# Reshaping a nanobody against a Legionella core-binding domain, one swap at a time

The target is a core-binding (CB) domain-containing protein from Legionella; the sequence shown may be one domain of it.

Target: MSRKQKLTQTMIQYLKQDNQGSLNTRQVRLFSMNRIIDDLFAARIVPITWYALTTEHIKKLVSYWQNKGLKMATIMNYLVCLRYFLNKINHTIEGIDNQSLSLVKPRNNMKPEIHSDTILNAINEPLAYLLFALQAKFGLTLLESMFLVPAIHIHENELWITREISTNRKDRLIPIINEEQQIIITKLVTLTENKKSLHQQFGEHHLRLAYKFALSALKLPTQVSYRYLYAKSRFDHLCKNHSKSDAKKMVITETNINKTSPLWNTIHE

Starting nanobody: QVQLQESGGGLVQPGGSLRLSCAASGTDISKSLMGWYRQAPGKERELVASIFTSGLTYYAESVEGRFTISRDNVKNTLYLQMNSLKPEDTAMYYCRDLWTSSWGQGTQVTVSS

The two are predicted to dock like this:
Amino acid sequence: MSRKQKLTQTMIQYLKQDNQGSLNTRQVRLFSMNRIIDDLFAARIVPITWYALTTEHIKKLVSYWQNKGLKMATIMNYLVCLRYFLNKINHTIEGIDNQSLSLVKPRNNMKPEIHSDTILNAINEPLAYLLFALQAKFGLTLLESMFLVPAIHIHENELWITREISTNRKDRLIPIINEEQQIIITKLVTLTENKKSLHQQFGEHHLRLAYKFALSALKLPTQVSYRYLYAKSRFDHLCKNHSKSDAKKMVITETNINKTSPLWNTIHE
Amino acid sequence: QVQLQESGGGLVQPGGSLRLSCAASGTDISKSLMGWYRQAPGKERELVASIFTSGLTYYAESVEGRFTISRDNVKNTLYLQMNSLKPEDTAMYYCRDLWTSSWGQGTQVTVSS
């Protein structure tokens, strides 16, 4: 009996005897599980049994679905069915919730990416490097990174993110406190000739194209805000000398991230 | 020391063609984002076309379908093939290495009305 036949038999055995949920819900589970089995085979990540399924298998499966262009809601629905089935067979796998798999906009479940320096060293496109670095090391949104004018917004010890470029139309200050930040500023100033934003010089379409291709080549999502890397790093730094509550208030002041944002659940963890 | 030298500009009738060249030294254009810019009298300098390290190309809407950017990595030379030229294409054309932020001297393209 092939692995596919064994996996399918086990799945049918448990789900056919399951009477929880409406008929439609049960039919959707069966359909979804058959699709998951097919996709495990197509992605060449087939466990010998369901009990041999690991966190790594599931991460690869999610990457496979993302690369195929499945909508986030579809991926999340498949995983609901998979987690339900794994619970039915009493197979506990850590780190397969949506938060751990980074499948939703950060709410209370997103974990921060902590390897920003590795990513920055791998980016070979100067525009994409700057757009990622301004998000990850200064907490700017992608649009704010495009509209920053060095001569107006960069000062000796801080960035002045004025309401005209701020995504939420509120002024804020971001401290410039380390050598990594200075290196990024110097490259931005040189490339823009100090007087123009990236947007004014290259246009939004060109910037998005450069950004998309560079991040896709590194297999990084382009629809994720990388400013959480700044927020996490800054929060951890501030917690050395401040309470968590005060550190959060300081990062909110620097980023204008809403205090009720699900991002804070990710950062606190 | 990065040096960029443009050539190939000149006077051409509407509908004609020109090929611009940019010889580079002191930089490896295969490892950088390279671009062609133009500046018409009284206007701001604008990006016309660029070529990424991957070989992917970008074109301004006004020239898409008529212009082709390319490079020869052996000669370390950037090209702009300009076809179906219009009077609106009249400008000084500049080569730029975006990674080093280096500019060439420019070459004049004039399309007679």

Residues are numbered sequentially along each chain, not by an antibody scheme. Every structure and every verdict below is computed; no laboratory measurement of binding stands behind them.

1. The first design makes the swap Tyr58Phe, in the nanobody's second CDR loop. Tyr58 packs against the target's His205 and His206. The binder bearing Phe58 is predicted to engage the target more tightly than the start does, so it becomes the best design so far. Phe58 rests on the same two histidines, while the binder's Trp99 also reaches Asn124 and Glu125 and its Ser101 no longer packs on Thr190. The tyrosine hydroxyl had no hydrogen bond to the target, so losing it probably costs little.

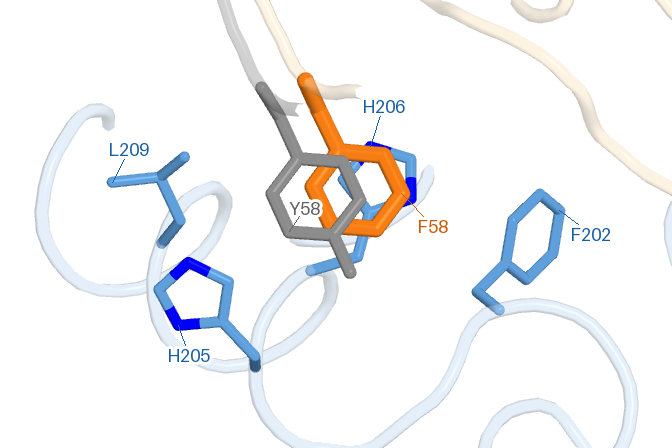
Tyr58Phe, with the old side chain in gray, the new one in orange, and the target's Phe202, His205, His206 and Leu209 in blue. In every panel, a dashed line is a polar contact in that particular model; the discussion ignores those that don't recur across predictions.

2. The next design carries two swaps, Leu33Gln in the first CDR loop and Leu98Phe in the third. Leu33 packs on the target's Pro126 and Leu127, and Leu98 on Phe202. Together the swaps are predicted to bring a large gain in affinity, and both are kept. Gln33 holds its two contacts and adds a hydrogen bond to His206. Phe98 now covers Pro126, Leu191 and Phe202. A polar group facing a histidine and a broader aromatic ring on a greasy patch both look favorable, but nothing here separates their shares.

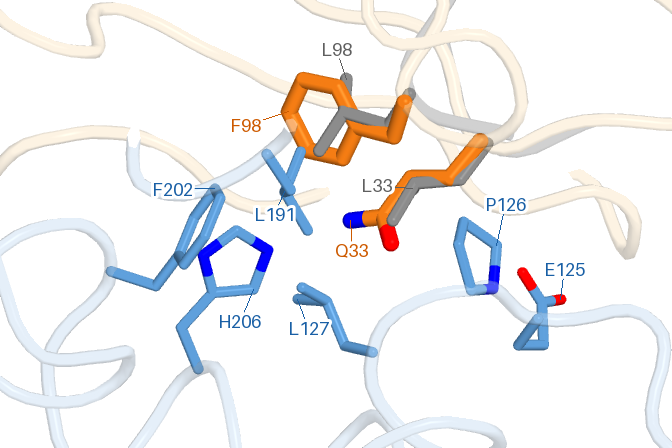
Leu33Gln and Leu98Phe near the target's Glu125, Pro126, Leu127, Leu191, Phe202 and His206.

3. Two swaps in the second CDR loop come next: Phe52Met and Ser54Asp. Phe52 lies against the target's Glu125, His206, Leu209 and Ala210, and Ser54 against Phe213. In this variant the modelled bond with the target is far weaker than in the best design so far, which stays as it was. Met52 loses His206 and gains Phe213, and Asp54 still touches Phe213. Elsewhere, Ser101 loses its hydrogen bonds to Thr190 and to the backbone of Leu191. Giving up an aromatic ring and placing a charge beside Phe213 could each hurt; the pair leaves the blame undivided.

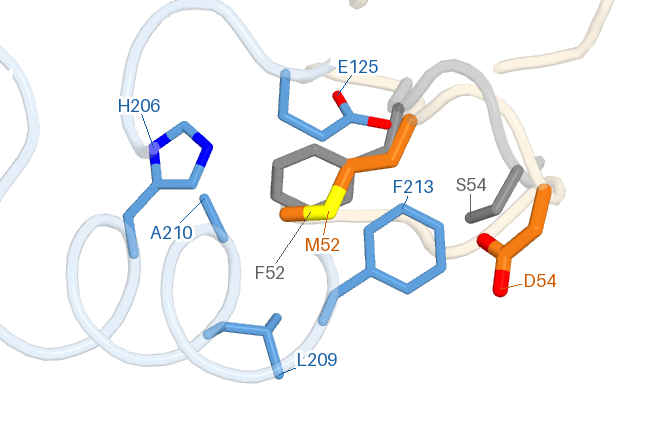
Phe52Met and Ser54Asp near the target's Glu125, His206, Leu209, Ala210 and Phe213.

4. Leu56Asn changes another residue of the second CDR loop, one that packs on the target's Leu209. Consider it a swap expected to leave binding about where it was; it is not carried forward. Asn56 turns up against Phe213 instead, where Phe52 joins it as Ser54 withdraws, and Ser101 loses its hydrogen bond to Thr190. Leucine's greasy contact seems replaceable here.

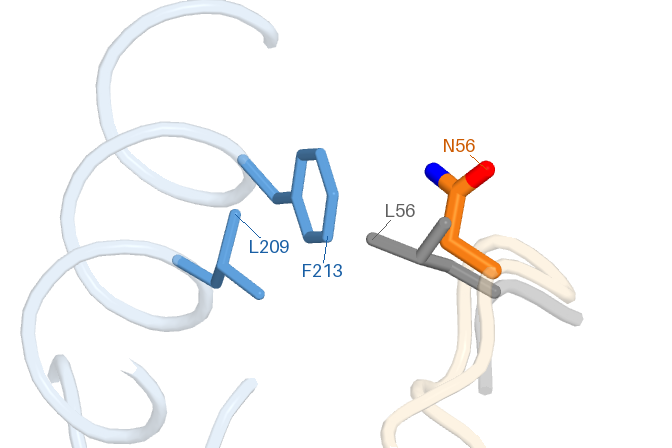
Leu56Asn near the target's Leu209 and Phe213.

5. Asp28Thr sits in the first CDR loop, where Asp28 makes no steady contact with the target. If threonine is engineered in, the target is predicted to find the nanobody a practically unchanged partner, and the best design so far stands. Thr28 makes no steady contact either. Removing a charge this far from the interface would be expected to matter little.

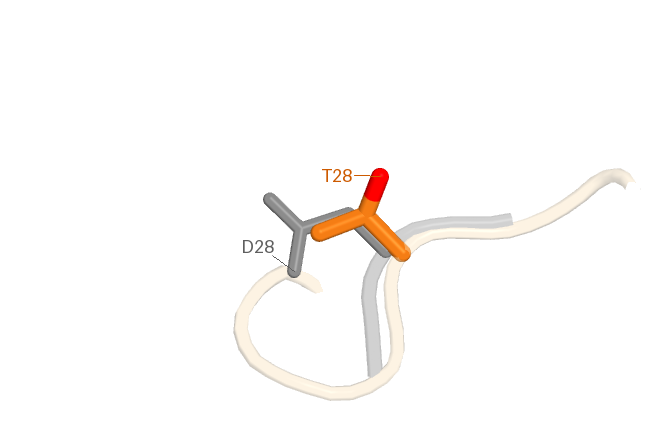
Asp28Thr, with no target residue close enough to be drawn.

6. Trp99Met alters the third CDR loop, where Trp99 packs on the target's Glu125, Pro126 and Tyr129. The variant is predicted to bind far less strongly than the best design so far, and the swap is dropped. Met99 only grazes Asn124 and Pro126. The disturbance spreads: Gln33 no longer packs on Pro126 and Leu127, and Tyr37 loses a hydrogen bond to Gln201, though Leu47 gains His206 and Phe58 gains Leu209. Methionine probably cannot replace the wide aromatic surface of tryptophan.

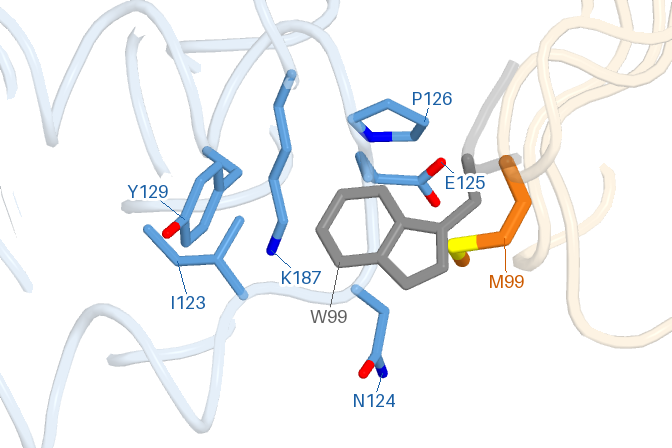
Trp99Met near the target's Ile123, Asn124, Glu125, Pro126, Tyr129 and Lys187.

7. This design pairs Ser32Asn, in the first CDR loop, with Ser50Asp, in the second. Ser32 has no steady contact with the target; Ser50 hydrogen-bonds to His206. The predicted outcome is a large loss of affinity, and neither swap is kept. Asn32 still touches nothing steadily, and Asp50 keeps the bond to His206. Around them, however, Gln33 loses its own bond to that histidine, Phe58 lets go of His205 and Trp99 of Glu125. Asp50 is bulkier than serine and may crowd its neighbors, though the two swaps were not tested apart.

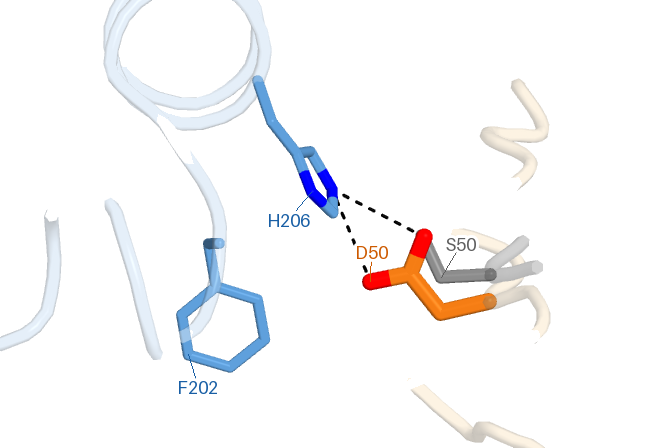
Ser50Asp near the target's Phe202 and His206.

8. Phe58Lys returns to the position that packs on the target's His205 and His206. With lysine there, the modelled bond is far weaker than in the best design so far, which is retained. The variant gives no reliable picture of how it would sit, so no new contacts can be read. Lysine lacks the aromatic ring that both tyrosine and phenylalanine offer those histidines, a plausible reason for the drop.

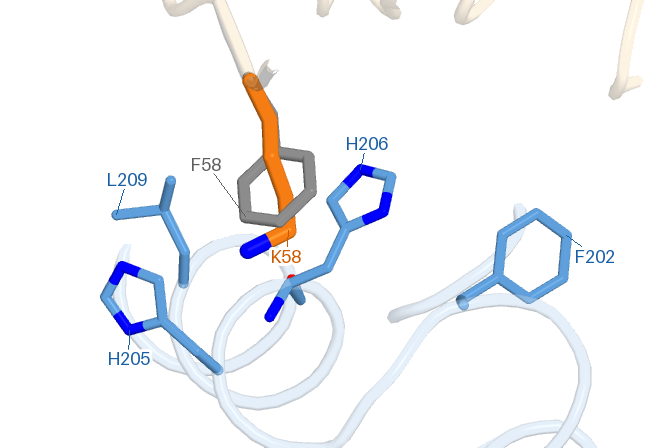
Phe58Lys, the variant laid onto the earlier design's pose, near the target's Phe202, His205, His206 and Leu209.

9. Ser50Thr adds a single methyl group at the residue that hydrogen-bonds to the target's His206. Consider it a swap predicted to worsen binding greatly; serine stays. The modelled placement is too uncertain to interpret. Threonine keeps the hydroxyl, so the added bulk is the likelier problem, perhaps because space is tight.

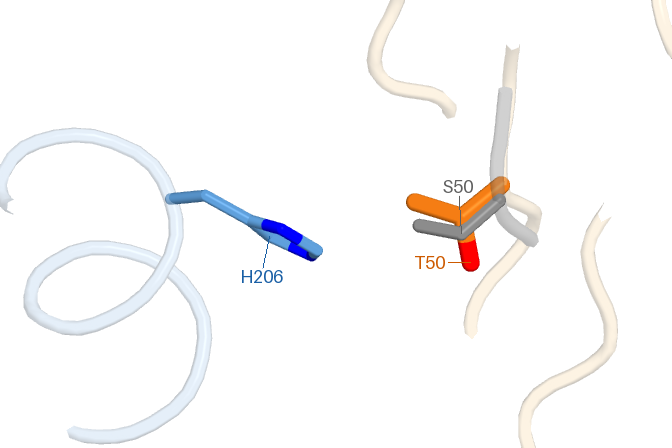
Ser50Thr near the target's His206.

10. Ser101Ile lies in the third CDR loop. Ser101 packs on the target's Thr190, hydrogen-bonds to it, and makes another hydrogen bond to the backbone of Leu191. If isoleucine is engineered in, the target is predicted to find the nanobody a looser partner, so the swap is not adopted. Ile101 packs on both Thr190 and Leu191 but makes neither hydrogen bond. Its extra greasy surface apparently does not make up for the missing hydroxyl.

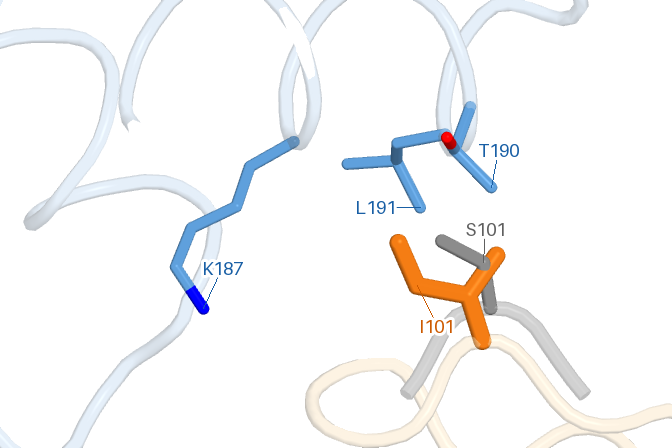
Ser101Ile near the target's Lys187, Thr190 and Leu191.

11. Leu56Tyr puts a large aromatic residue where leucine packs on the target's Leu209. The binder bearing it is predicted to engage the target about as tightly as the best design so far does, and leucine is retained. Tyr56 settles on Phe213, which Phe52 also reaches, and Phe58 gains Leu209. Against that, Ser54 leaves Phe213, Ser101 loses its hydrogen bond to Thr190, and Trp103 loses one to Glu193. Gains and losses may roughly cancel.

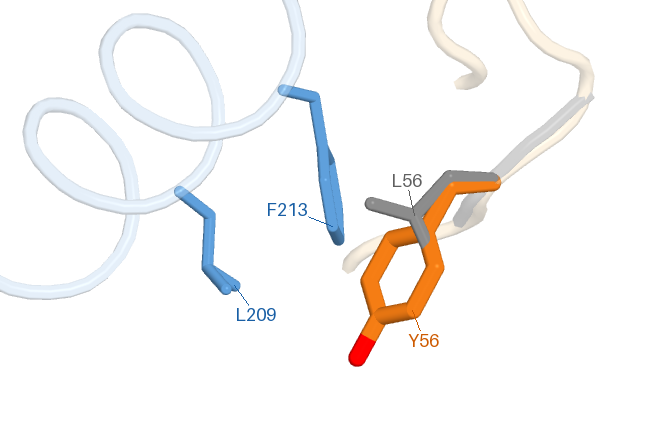
Leu56Tyr, the old binder laid onto the new pose, near the target's Leu209 and Phe213.

12. Ser101Arg places a long, positively charged side chain where serine hydrogen-bonds to the target's Thr190 and the backbone of Leu191. The variant is predicted to bind far less strongly than the best design so far, which remains in place. Its pose is not dependable enough to list contacts. Arginine's length is the simplest suspect, since serine is small and sits close to the target.

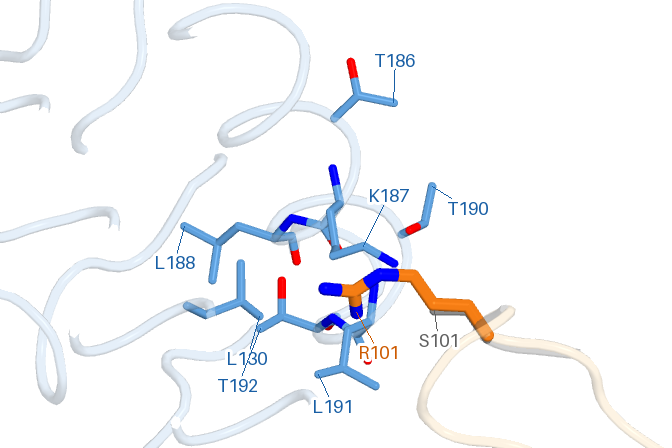
Ser101Arg, the variant laid onto the earlier design's pose, near target residues including Lys187, Thr190, Leu191 and Thr192.

13. Arg96Gln is also in the third CDR loop. The side chain of Arg96 hydrogen-bonds to Gln201 and to the backbone of Thr190 and Leu191 on the target, and packs on Leu191. The predicted outcome is a loss of affinity, and arginine stays. Gln96 makes only light contact with Leu191 and Gln201, while Ser101 loses its bond to Thr190 and Trp103 its bond to Glu193. Glutamine is polar but shorter and uncharged, so it probably cannot hold the same network.

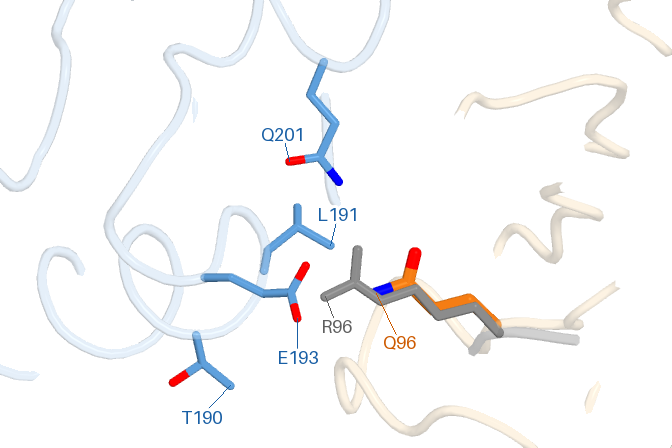
Arg96Gln near the target's Thr190, Leu191, Glu193 and Gln201.

14. Ser32Arg and Ser101Lys come together. Ser32 has no steady contact with the target, whereas Ser101 holds Thr190 and the backbone of Leu191. In this variant the modelled bond is far weaker than in the best design so far, and both swaps are discarded. No trustworthy pose emerges. A long basic chain at 101 is a reasonable suspect, as with arginine there, but the contribution of Arg32 is untested.

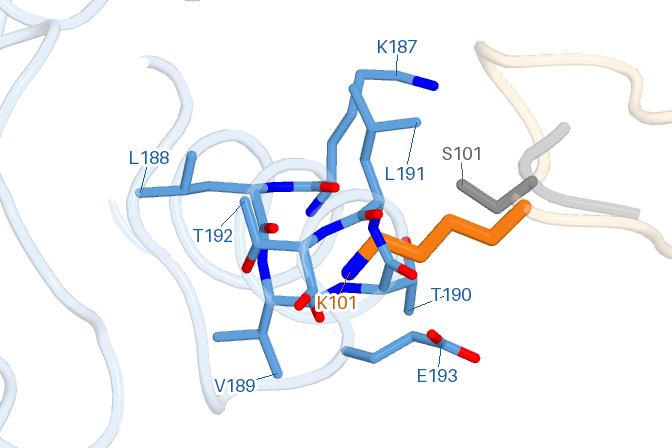
Ser101Lys, the variant laid onto the earlier design's pose, near target residues including Lys187, Thr190, Leu191 and Glu193.

15. Leu56Tyr reappears, now joined by Phe58Asn. Leu56 packs on the target's Leu209, and Phe58 on His205 and His206. Consider this a pair predicted to worsen binding greatly; it goes no further. The model settles on no clear arrangement. Because Leu56Tyr alone leaves the prediction about level, suspicion falls on Phe58Asn, which removes the aromatic ring.

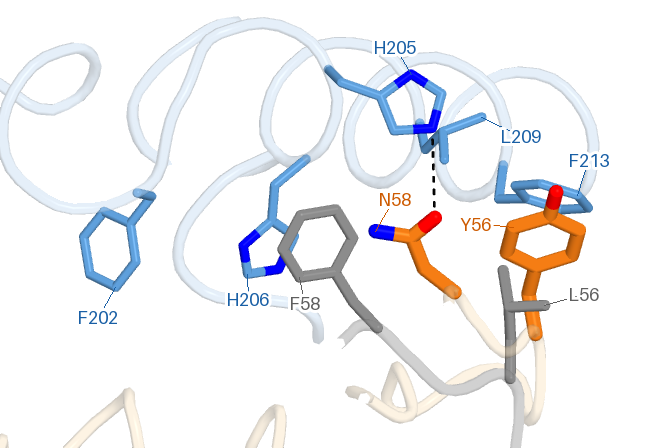
Phe58Asn and Leu56Tyr near the target's Phe202, His205, His206, Leu209 and Phe213.

16. Gln33Ile and Trp99Phe are tried together. Gln33 packs on the target's Pro126 and Leu127 and hydrogen-bonds to His206; Trp99 packs on Glu125, Pro126 and Tyr129. If both are engineered in, the target is predicted to find the nanobody a much looser partner, so neither is kept. The new contacts cannot be read with confidence. Isoleucine cannot make the side-chain hydrogen bond, and phenylalanine is smaller than tryptophan; either could matter.

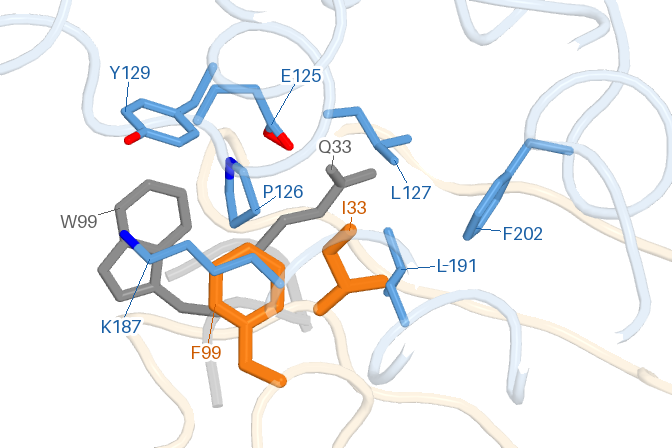
Trp99Phe and Gln33Ile near target residues including Glu125, Pro126, Leu127 and Tyr129.

17. Arg96Met replaces the arginine that bonds to the target's Gln201 and the backbone of Thr190 and Leu191. The binder bearing it is predicted to engage the target far less tightly than the best design so far does, and arginine is kept. Met96 merely brushes Leu191. Hydrogen bonds from Tyr37 to Gln201 and from Ser101 to Thr190 also vanish, despite scattered new packing by Leu47, Phe58 and Phe98. Methionine has neither the charge nor the hydrogen-bonding groups of arginine.

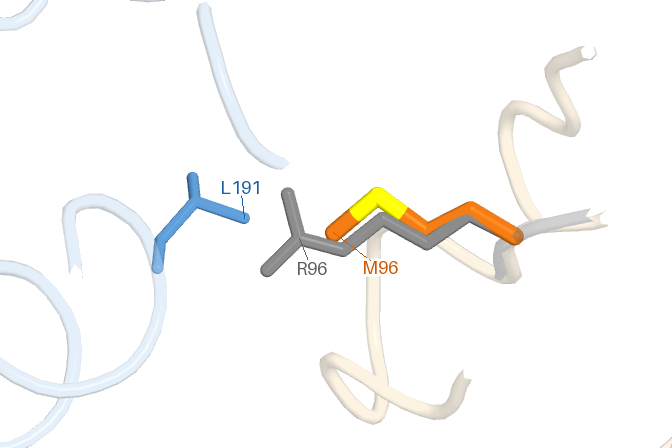
Arg96Met, the old binder laid onto the new pose, near the target's Leu191.

The best design overall is therefore the second, which differs from the start by Tyr58Phe, Leu33Gln and Leu98Phe. Its predicted affinity is far better than the starting nanobody's.

Final nanobody: QVQLQESGGGLVQPGGSLRLSCAASGTDISKSQMGWYRQAPGKERELVASIFTSGLTFYAESVEGRFTISRDNVKNTLYLQMNSLKPEDTAMYYCRDFWTSSWGQGTQVTVSS

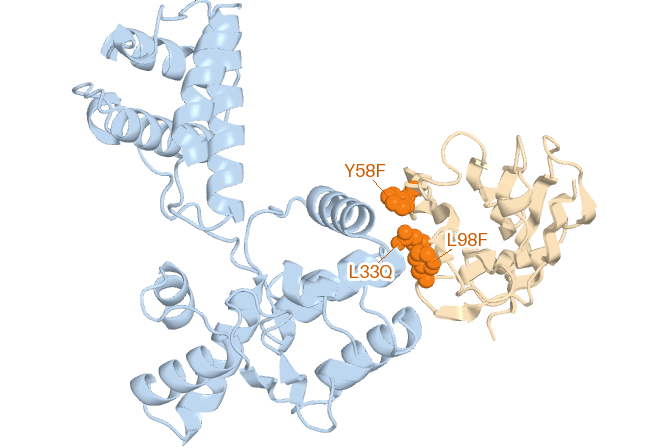
The whole final complex, target in pale blue and binder in pale orange, with the changed side chains as orange spheres.

What does this target want from a binder? The predictions favor aromatic side chains over its greasy and histidine-rich surface. At 58, phenylalanine does better than tyrosine, and lysine fares badly, as does asparagine in a pair. At 99, keep tryptophan: methionine alone is much worse, and phenylalanine fails in company. Phenylalanine at 98 and glutamine at 33 arrived together in the large gain, so their separate worth is unknown. Phenylalanine at 52 also looks worth keeping, though its only replacement came with a second swap.

Beside Thr190 and Leu191, the binder needs hydrogen bonds. Arginine at 96 suits that job better than glutamine or methionine, and a small serine at 101 better than isoleucine or arginine. Serine at 50, near His206, seems to need to stay small: even threonine is predicted to cost a great deal.

Position 56 is more forgiving, accepting leucine, asparagine or tyrosine with little predicted change, and position 28 lies outside the contacts. What to avoid is extra bulk at 50, long basic chains at 101, and the loss of the aromatic ring at 58 or of arginine at 96.